# Tuning a nanobody against an Rrf2 family regulator

The target, an Rrf2 family transcriptional regulator from Bacteroidota: MNARFQIAVHILTLLYHANGEVYSSDFISGSVNANPALIRKELSNLRKHGLIESKEGKTGGYTLSKSAGLITLADIYNAVKPASPLGLAKNQPHPECLVGKQVNKHISVLYQDIDHNITQQLDSITLADFGKKFA

The starting nanobody (VHH): QVQLQESGGGLVQAGGSLRLSCAASGRGFSKFDMAWFRQTPGKEREFVAAIRAKNGSPLYADSVKGRLTISRGNAKNTVSLQMNVLKPDDTAVYYCAAILLLDGKVYYYWGQGTQVTVSS

Predicted structure:
Amino acid sequence: MNARFQIAVHILTLLYHANGEVYSSDFISGSVNANPALIRKELSNLRKHGLIESKEGKTGGYTLSKSAGLITLADIYNAVKPASPLGLAKNQPHPECLVGKQVNKHISVLYQDIDHNITQQLDSITLADFGKKFA
Amino acid sequence: QVQLQESGGGLVQAGGSLRLSCAASGRGFSKFDMAWFRQTPGKEREFVAAIRAKNGSPLYADSVKGRLTISRGNAKNTVSLQMNVLKPDDTAVYYCAAILLLDGKVYYYWGQGTQVTVSS
């Protein structure tokens, strides 16, 4: 899992414990203890994925967009995961190397299986289940 | 845009069973996440169970896991909640909800509610 996943989980856990109260980006940045610009970018991304909603006006800030029982850790992972979580080699194998050609093919399948397994494991855990551990 | 009507509530003894049903009218039933919430007097609505539109996966609150089963029939625009081994703590008004994400905003559409009362 990347650093964005842990940061996103932290943000959403704060909003879960807020019990519907609105938290500002400044408050969230302080609690996460991370660069405010990075936190604002992640909040925008989480809103785009339908996990939080913004409140405008004098009391601006954020809340969960739906019940924490309706949000899984897989939803969070999918909102922040990189395109290739394990990375890809930039080299191309020699054109006549049969091993090199087969390695690239099998690695692609392996990476898809790993991403699928991560997502399935995380889909069994709700934000509510996770957040209760901090009560 | 969508209208929901619950049925199947009533009085039941502890350990008994009930089956709640939610009938949806309006467009796009198959695109909604469907959920059941419940509410006791003086408290906010509490999540009970949901079934996702995209993959049909059910989600349950910890307090009801193993006793309640949510299902949906897209052909009949219905959502059901089978409730087994009922406890007095399950006494509440049960609400059906349709949930839609549109342009980054989440919308809830609520039914009228049906009373479930579990006597000891």

Residues are numbered sequentially along each chain, without an antibody numbering scheme. Every structure here, and every gain or loss in binding, is a computational estimate rather than a measurement.

The site centered on the target's S65 to T72 stretch, with G50, D75, D129 and K132 around it. The nanobody's framework residues F37 and F47, CDR2 residue L59 and CDR3 residue I99 gathered around target L70. In CDR3, L101, V106 and Y108 rested on target G50, S65 and K66, respectively. Salt bridges joined binder R52 to target D75, binder D62 to target K132, and binder K65 to target D129.

Each variant was built on the best design so far and compared with it. All mutations are in the nanobody.

## 1. A50E + R52Q

A50E + R52Q was predicted to weaken binding. In CDR2, A50 had grazed target L70, while R52 paired with target D75. The variant yielded no reliable pose, but an acid beside a leucine and the loss of a salt bridge were both plausible costs. The starting design was kept.

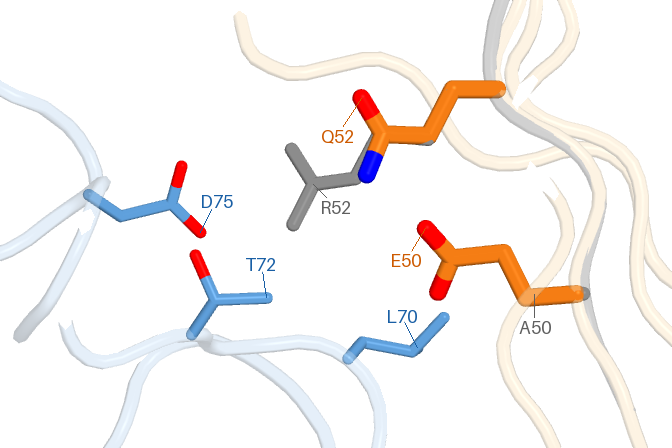
R52Q and A50E overlaid on the earlier pose near target L70, T72 and D75, with old side chains gray, new ones orange and target residues blue. Throughout, dashed lines are the polar contacts of just the one model drawn; some don't hold up in repeat predictions, and the text doesn't count them.

## 2. N55D + L101Y

The calculation disfavored N55D + L101Y. CDR2 residue N55 had lain at the edge of target D123, and L101 against target G50. With no dependable model, the cause remained open: aspartate may have repelled D123, or tyrosine may have fitted poorly against the glycine. Neither mutation was retained.

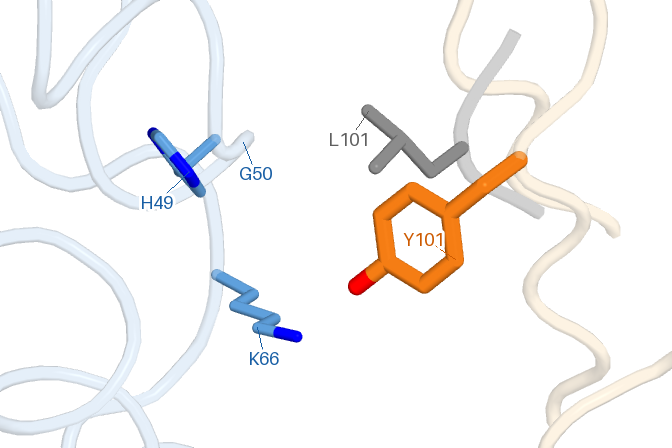
L101Y placed on the earlier pose, with target H49, G50 and K66.

## 3. G104Y + Y108D

Predicted affinity was lower with G104Y + Y108D. In CDR3, G104 had only brushed target R47 and K48, whereas Y108 lay against target K66 and hydrogen-bonded to the S67 backbone. The variant could not be placed confidently. Aspartate might complement a lysine's charge, but it would give up the ring's packing surface. The pair was dropped.

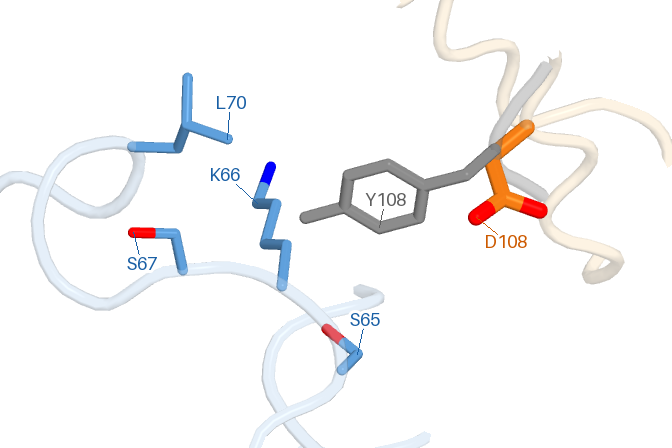
Y108D superimposed on the earlier pose beside target S65, K66, S67 and L70.

## 4. R52N + V106D

R52N + V106D was expected to reduce affinity and was set aside. Its binding mode was uncertain. Short, neutral asparagine could not reproduce the salt bridge from R52 to target D75, and aspartate put a charge where V106 had packed against target S65. Either could have been responsible.

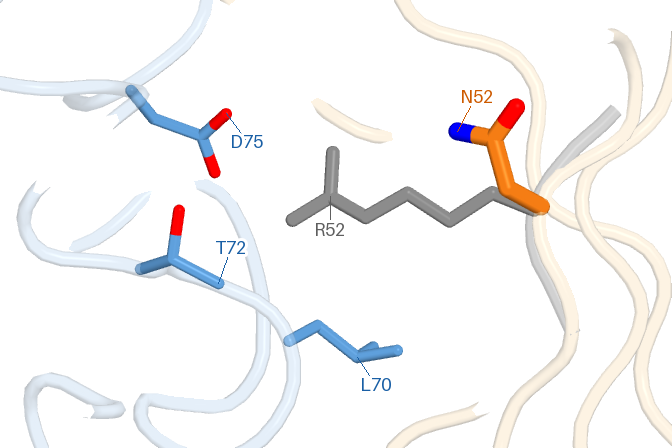
R52N on the earlier pose, near target L70, T72 and D75.

## 5. L101V + G104P

L101V + G104P was inferior by the score, and no trustworthy pose emerged. Valine may have been too short to reach target G50 as L101 had. Proline, replacing a flexible glycine near target R47 and K48, may also have constrained CDR3 awkwardly. Both were discarded.

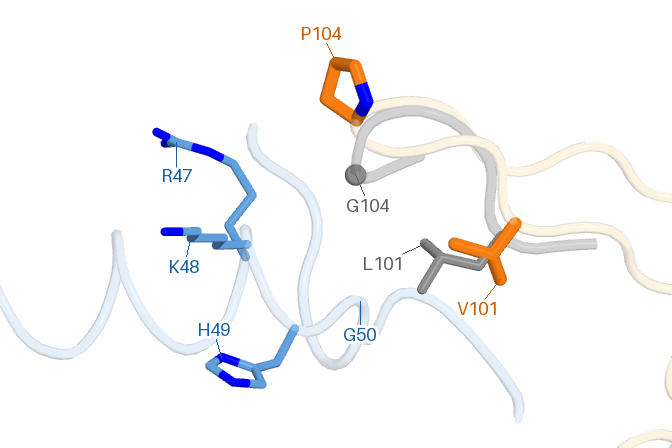
L101V and G104P overlaid on the earlier pose along target R47, K48, H49 and G50.

## 6. G104S + Y108F

The calculation also disfavored G104S + Y108F, leaving the starting design in place. Serine added a small polar group near target R47 and K48. Phenylalanine preserved the ring that had met target K66 but removed the hydroxyl, a possible partner for the S67 backbone. Without a credible pose, neither conservative change could be singled out.

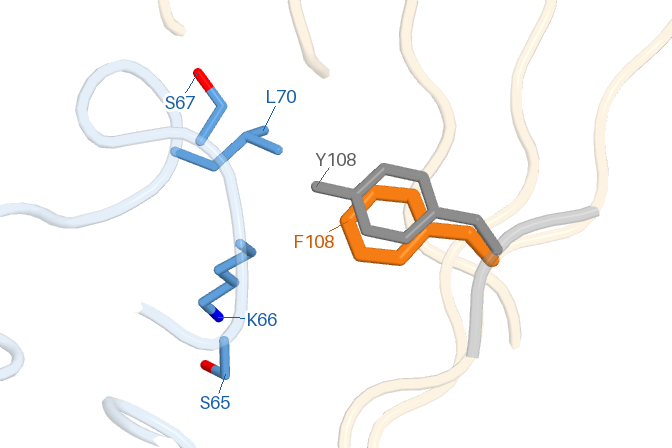
Y108F set on the earlier pose, with target S65, K66, S67 and L70.

## 7. R52K + S57R

R52K + S57R was predicted to strengthen binding greatly and became the best design so far. K52 preserved the salt bridge to target D75 and added a hydrogen bond to the L70 backbone, despite lying near the like charge of target K66. Elsewhere in CDR2, S57 had scarcely reached target D123; R57 formed a salt bridge with it and packed against both D123 and S124. Binder A50 also settled against target L70.

The pair seemed to give each of these target aspartates a positive partner, though the two mutations' shares of the gain were not separated.

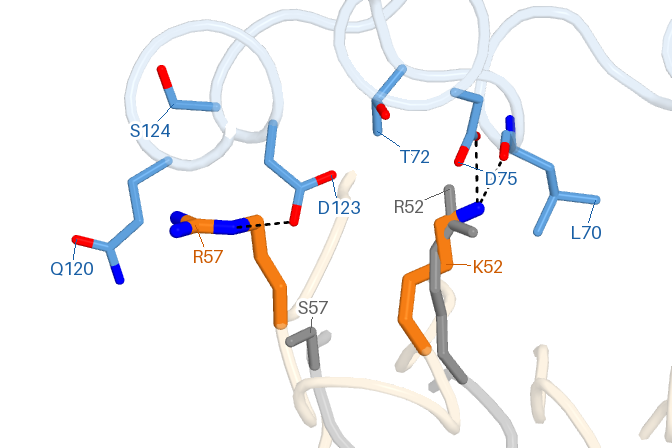
R52K and S57R with target L70, T72, D75, Q120, D123 and S124.

## 8. N55R + Y108N

Predicted affinity fell with N55R + Y108N. N55 had by now been hydrogen-bonding to target D123; R55 packed against that residue and formed salt bridges with it and target D75. Binder R57 also gained a hydrogen bond to target Q120. However, N108 lost the tyrosine's packing on target K66 and only skimmed S65.

That loss may have outweighed the additions, or R55 may have crowded acids already paired with binder K52 and R57. The variant was not kept.

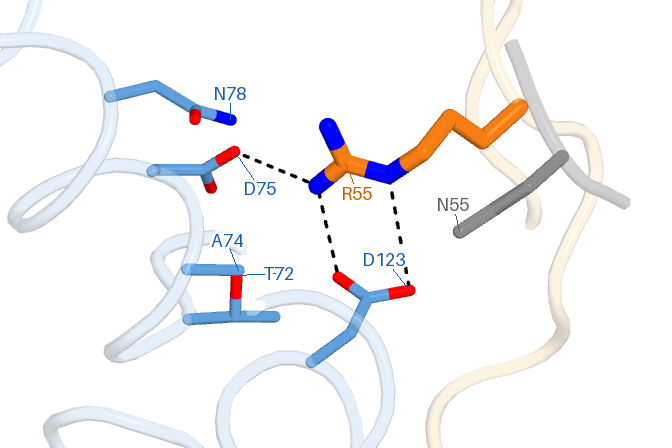
N55R among target T72, D75, N78 and D123.

## 9. R57T + V106A

R57T + V106A was expected to reduce affinity sharply. T57 still touched and hydrogen-bonded to target D123, but the salt bridge and the contact with S124 were gone. V106 had packed on target G50 and S65, whereas A106 barely reached S65 and K66. A new contact between binder L59 and target T126 apparently could not offset shortening both side chains, so R57 and V106 stayed.

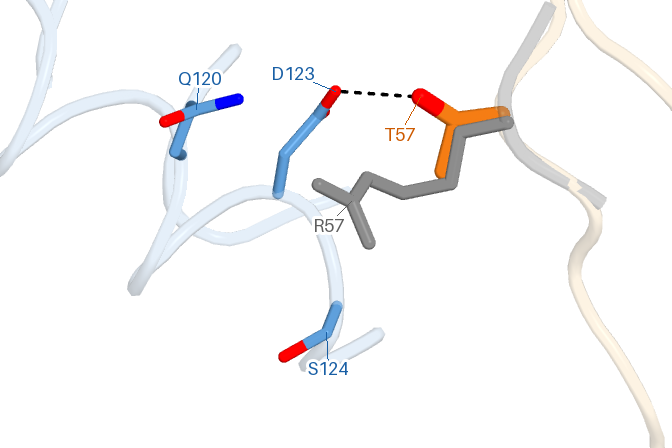
R57T beside target Q120, D123 and S124.

## 10. A50P + G104N

A50P + G104N was far inferior by the score and was dropped. A50 had been packed against target L70, while G104 lightly touched target R47, K48 and G50. No convincing pose was found. Proline may have distorted the strand at the base of CDR2, and asparagine offered the basic target residues no complementary charge.

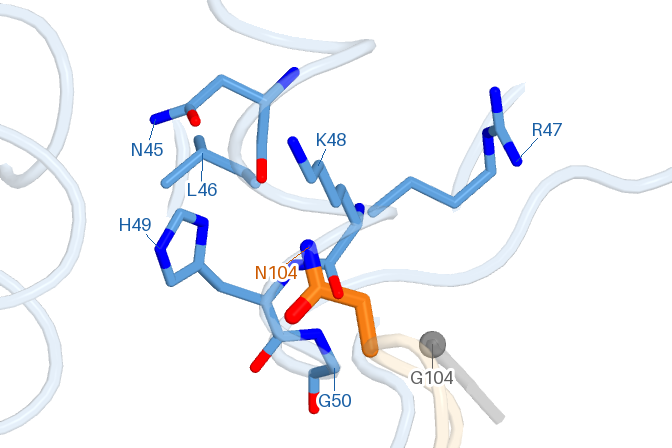
G104N overlaid on the earlier pose near target R47, K48, H49 and G50.

## 11. K52T + I99Q

The calculation strongly disfavored K52T + I99Q, and its placement was unresolved. Threonine lacked the charge and reach with which K52 had engaged target D75 and the L70 backbone. Glutamine brought a polar amide where I99 had met the hydrophobic side chain of target L70. Both were plausible losses, and neither mutation was carried forward.

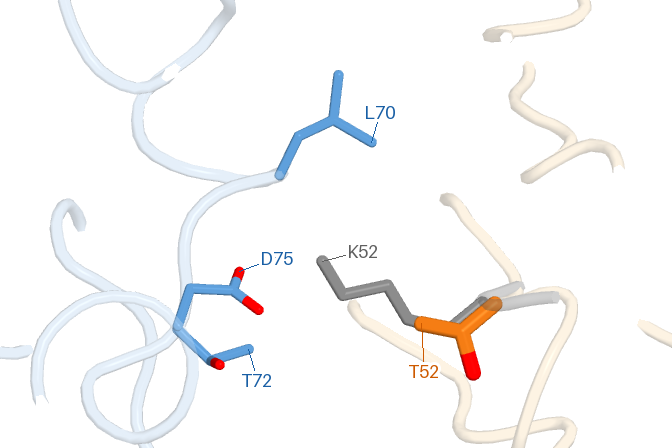
K52T placed on the earlier pose, with target L70, T72 and D75.

## 12. A50I + K52L

A50I + K52L was predicted to weaken binding substantially and was discarded. No reliable complex emerged. Isoleucine may have overfilled the space A50 occupied against target L70, while leucine could supply neither of K52's polar interactions. Every neutral replacement at binder position 52 had fared poorly, suggesting a need for positive charge opposite target D75, although each came with another mutation.

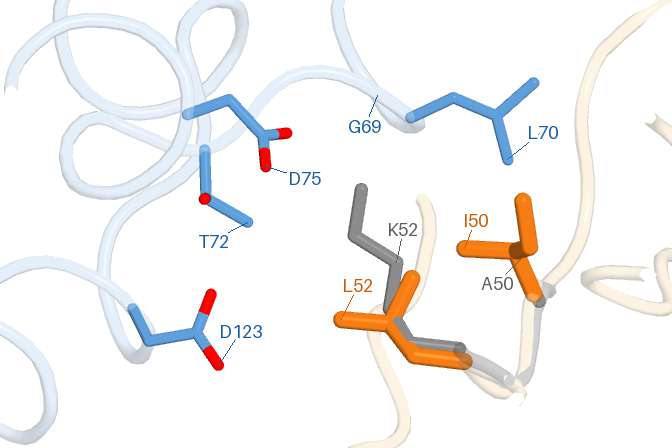
K52L and A50I superimposed on the earlier pose near target G69, L70, T72 and D75.

## 13. L100I + G104E

Predicted affinity was higher with L100I + G104E, which became the best design so far. CDR3 position 100 made no lasting target contact before or after. E104 turned the glycine's glancing contacts into a salt bridge with target R47 and packing against K48.

Unlike the tyrosine, proline, serine and asparagine tried there, glutamate matched this basic patch in charge. It offered the likelier explanation, though an indirect effect of I100 could not be excluded.

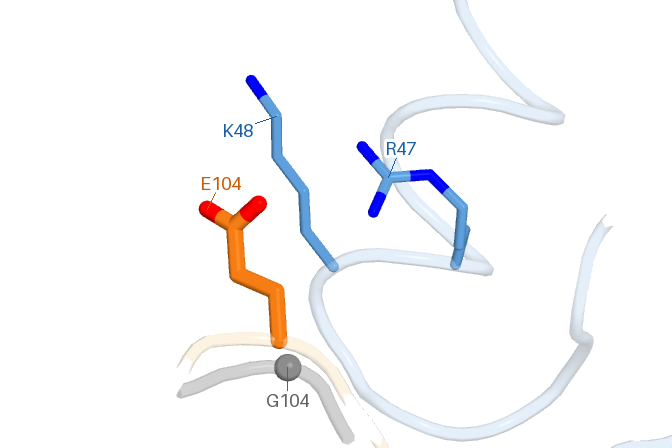
G104E with target R47 and K48.

## 14. P58L + L102R

P58L + L102R was favored by the calculation, and both mutations were carried forward. Neither CDR2 position 58 nor CDR3 position 102 touched the target consistently, before or after. A hydrogen bond from binder Y108 to the target S67 backbone was even lost. The contacts did not explain the gain; altered loop conformation was one possibility.

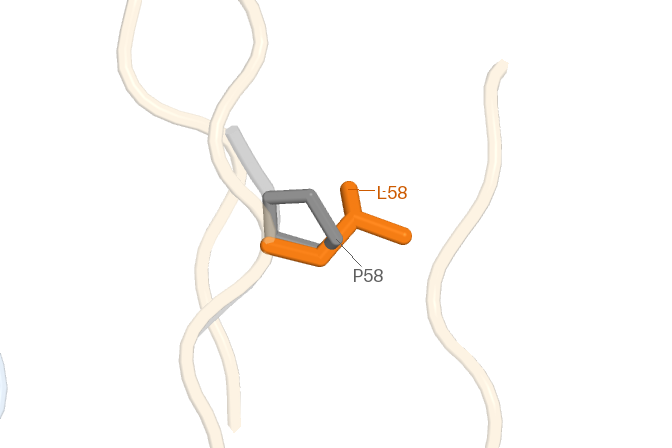
P58L, with no target residue near enough to be drawn.

## 15. I99V + Y108H

I99V + Y108H was expected to enhance affinity and was kept. I99 had by then only grazed target L70, and V99 lightly touched both L70 and K66. H108 packed on target K66 as tyrosine had, while the salt bridge between binder K65 and target D129 disappeared. A smaller nonpolar residue and a compact polar ring may have fitted better together, but the contacts gave no clear reason.

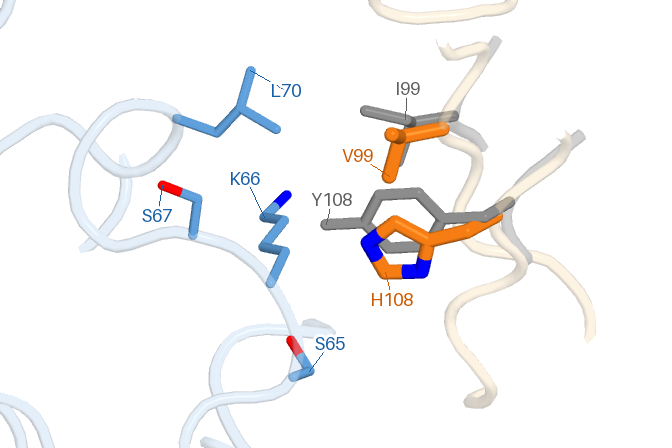
Y108H and I99V beside target S65, K66, S67 and L70.

## The final design

The best design overall carried R52K + S57R + P58L + I99V + L100I + L102R + G104E + Y108H. Its predicted affinity was far higher than that of the starting nanobody, and its interface was modelled with confidence.

Its sequence: QVQLQESGGGLVQAGGSLRLSCAASGRGFSKFDMAWFRQTPGKEREFVAAIKAKNGRLLYADSVKGRLTISRGNAKNTVSLQMNVLKPDDTAVYYCAAVILRDEKVYHYWGQGTQVTVSS

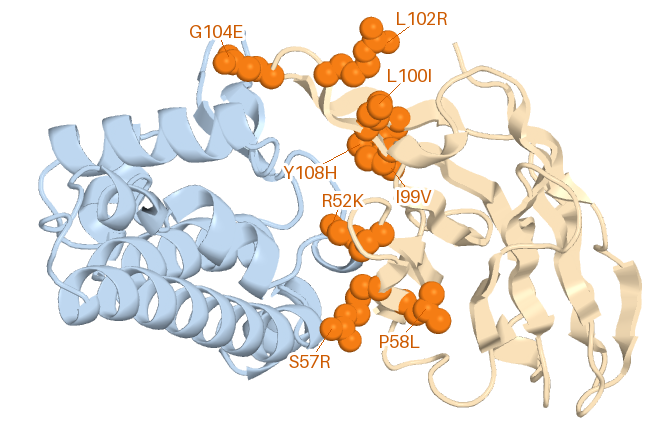
The whole final complex, with the target pale blue, the binder pale orange and side chains that differ from the start as orange spheres.

## What this target wants from a binder

The predictions favored a hydrophobic center with complementary charges around it. Binder F47, A50 and L59 covered target L70, with F37 alongside on S67. Long, positive side chains at binder 52 and 57 met target D75 and D123, with N55 hydrogen-bonding to D123. Acids at binder 104 and 62 met target R47 and K132.

In CDR3, the favored designs kept L101 and V106 against target H49, G50 and S65, an aliphatic residue at 99, and a polar ring, tyrosine or histidine, at 108 against target K66.

The calculations argued against neutral residues at binder 52 or 57, replacing A50, changing the size or polarity of 101 or 106, putting a charge at 55, or losing the polar ring at 108. Because mutations always came in pairs, these preferences remain inferences. Extra salt bridges alone did not guarantee higher predicted affinity.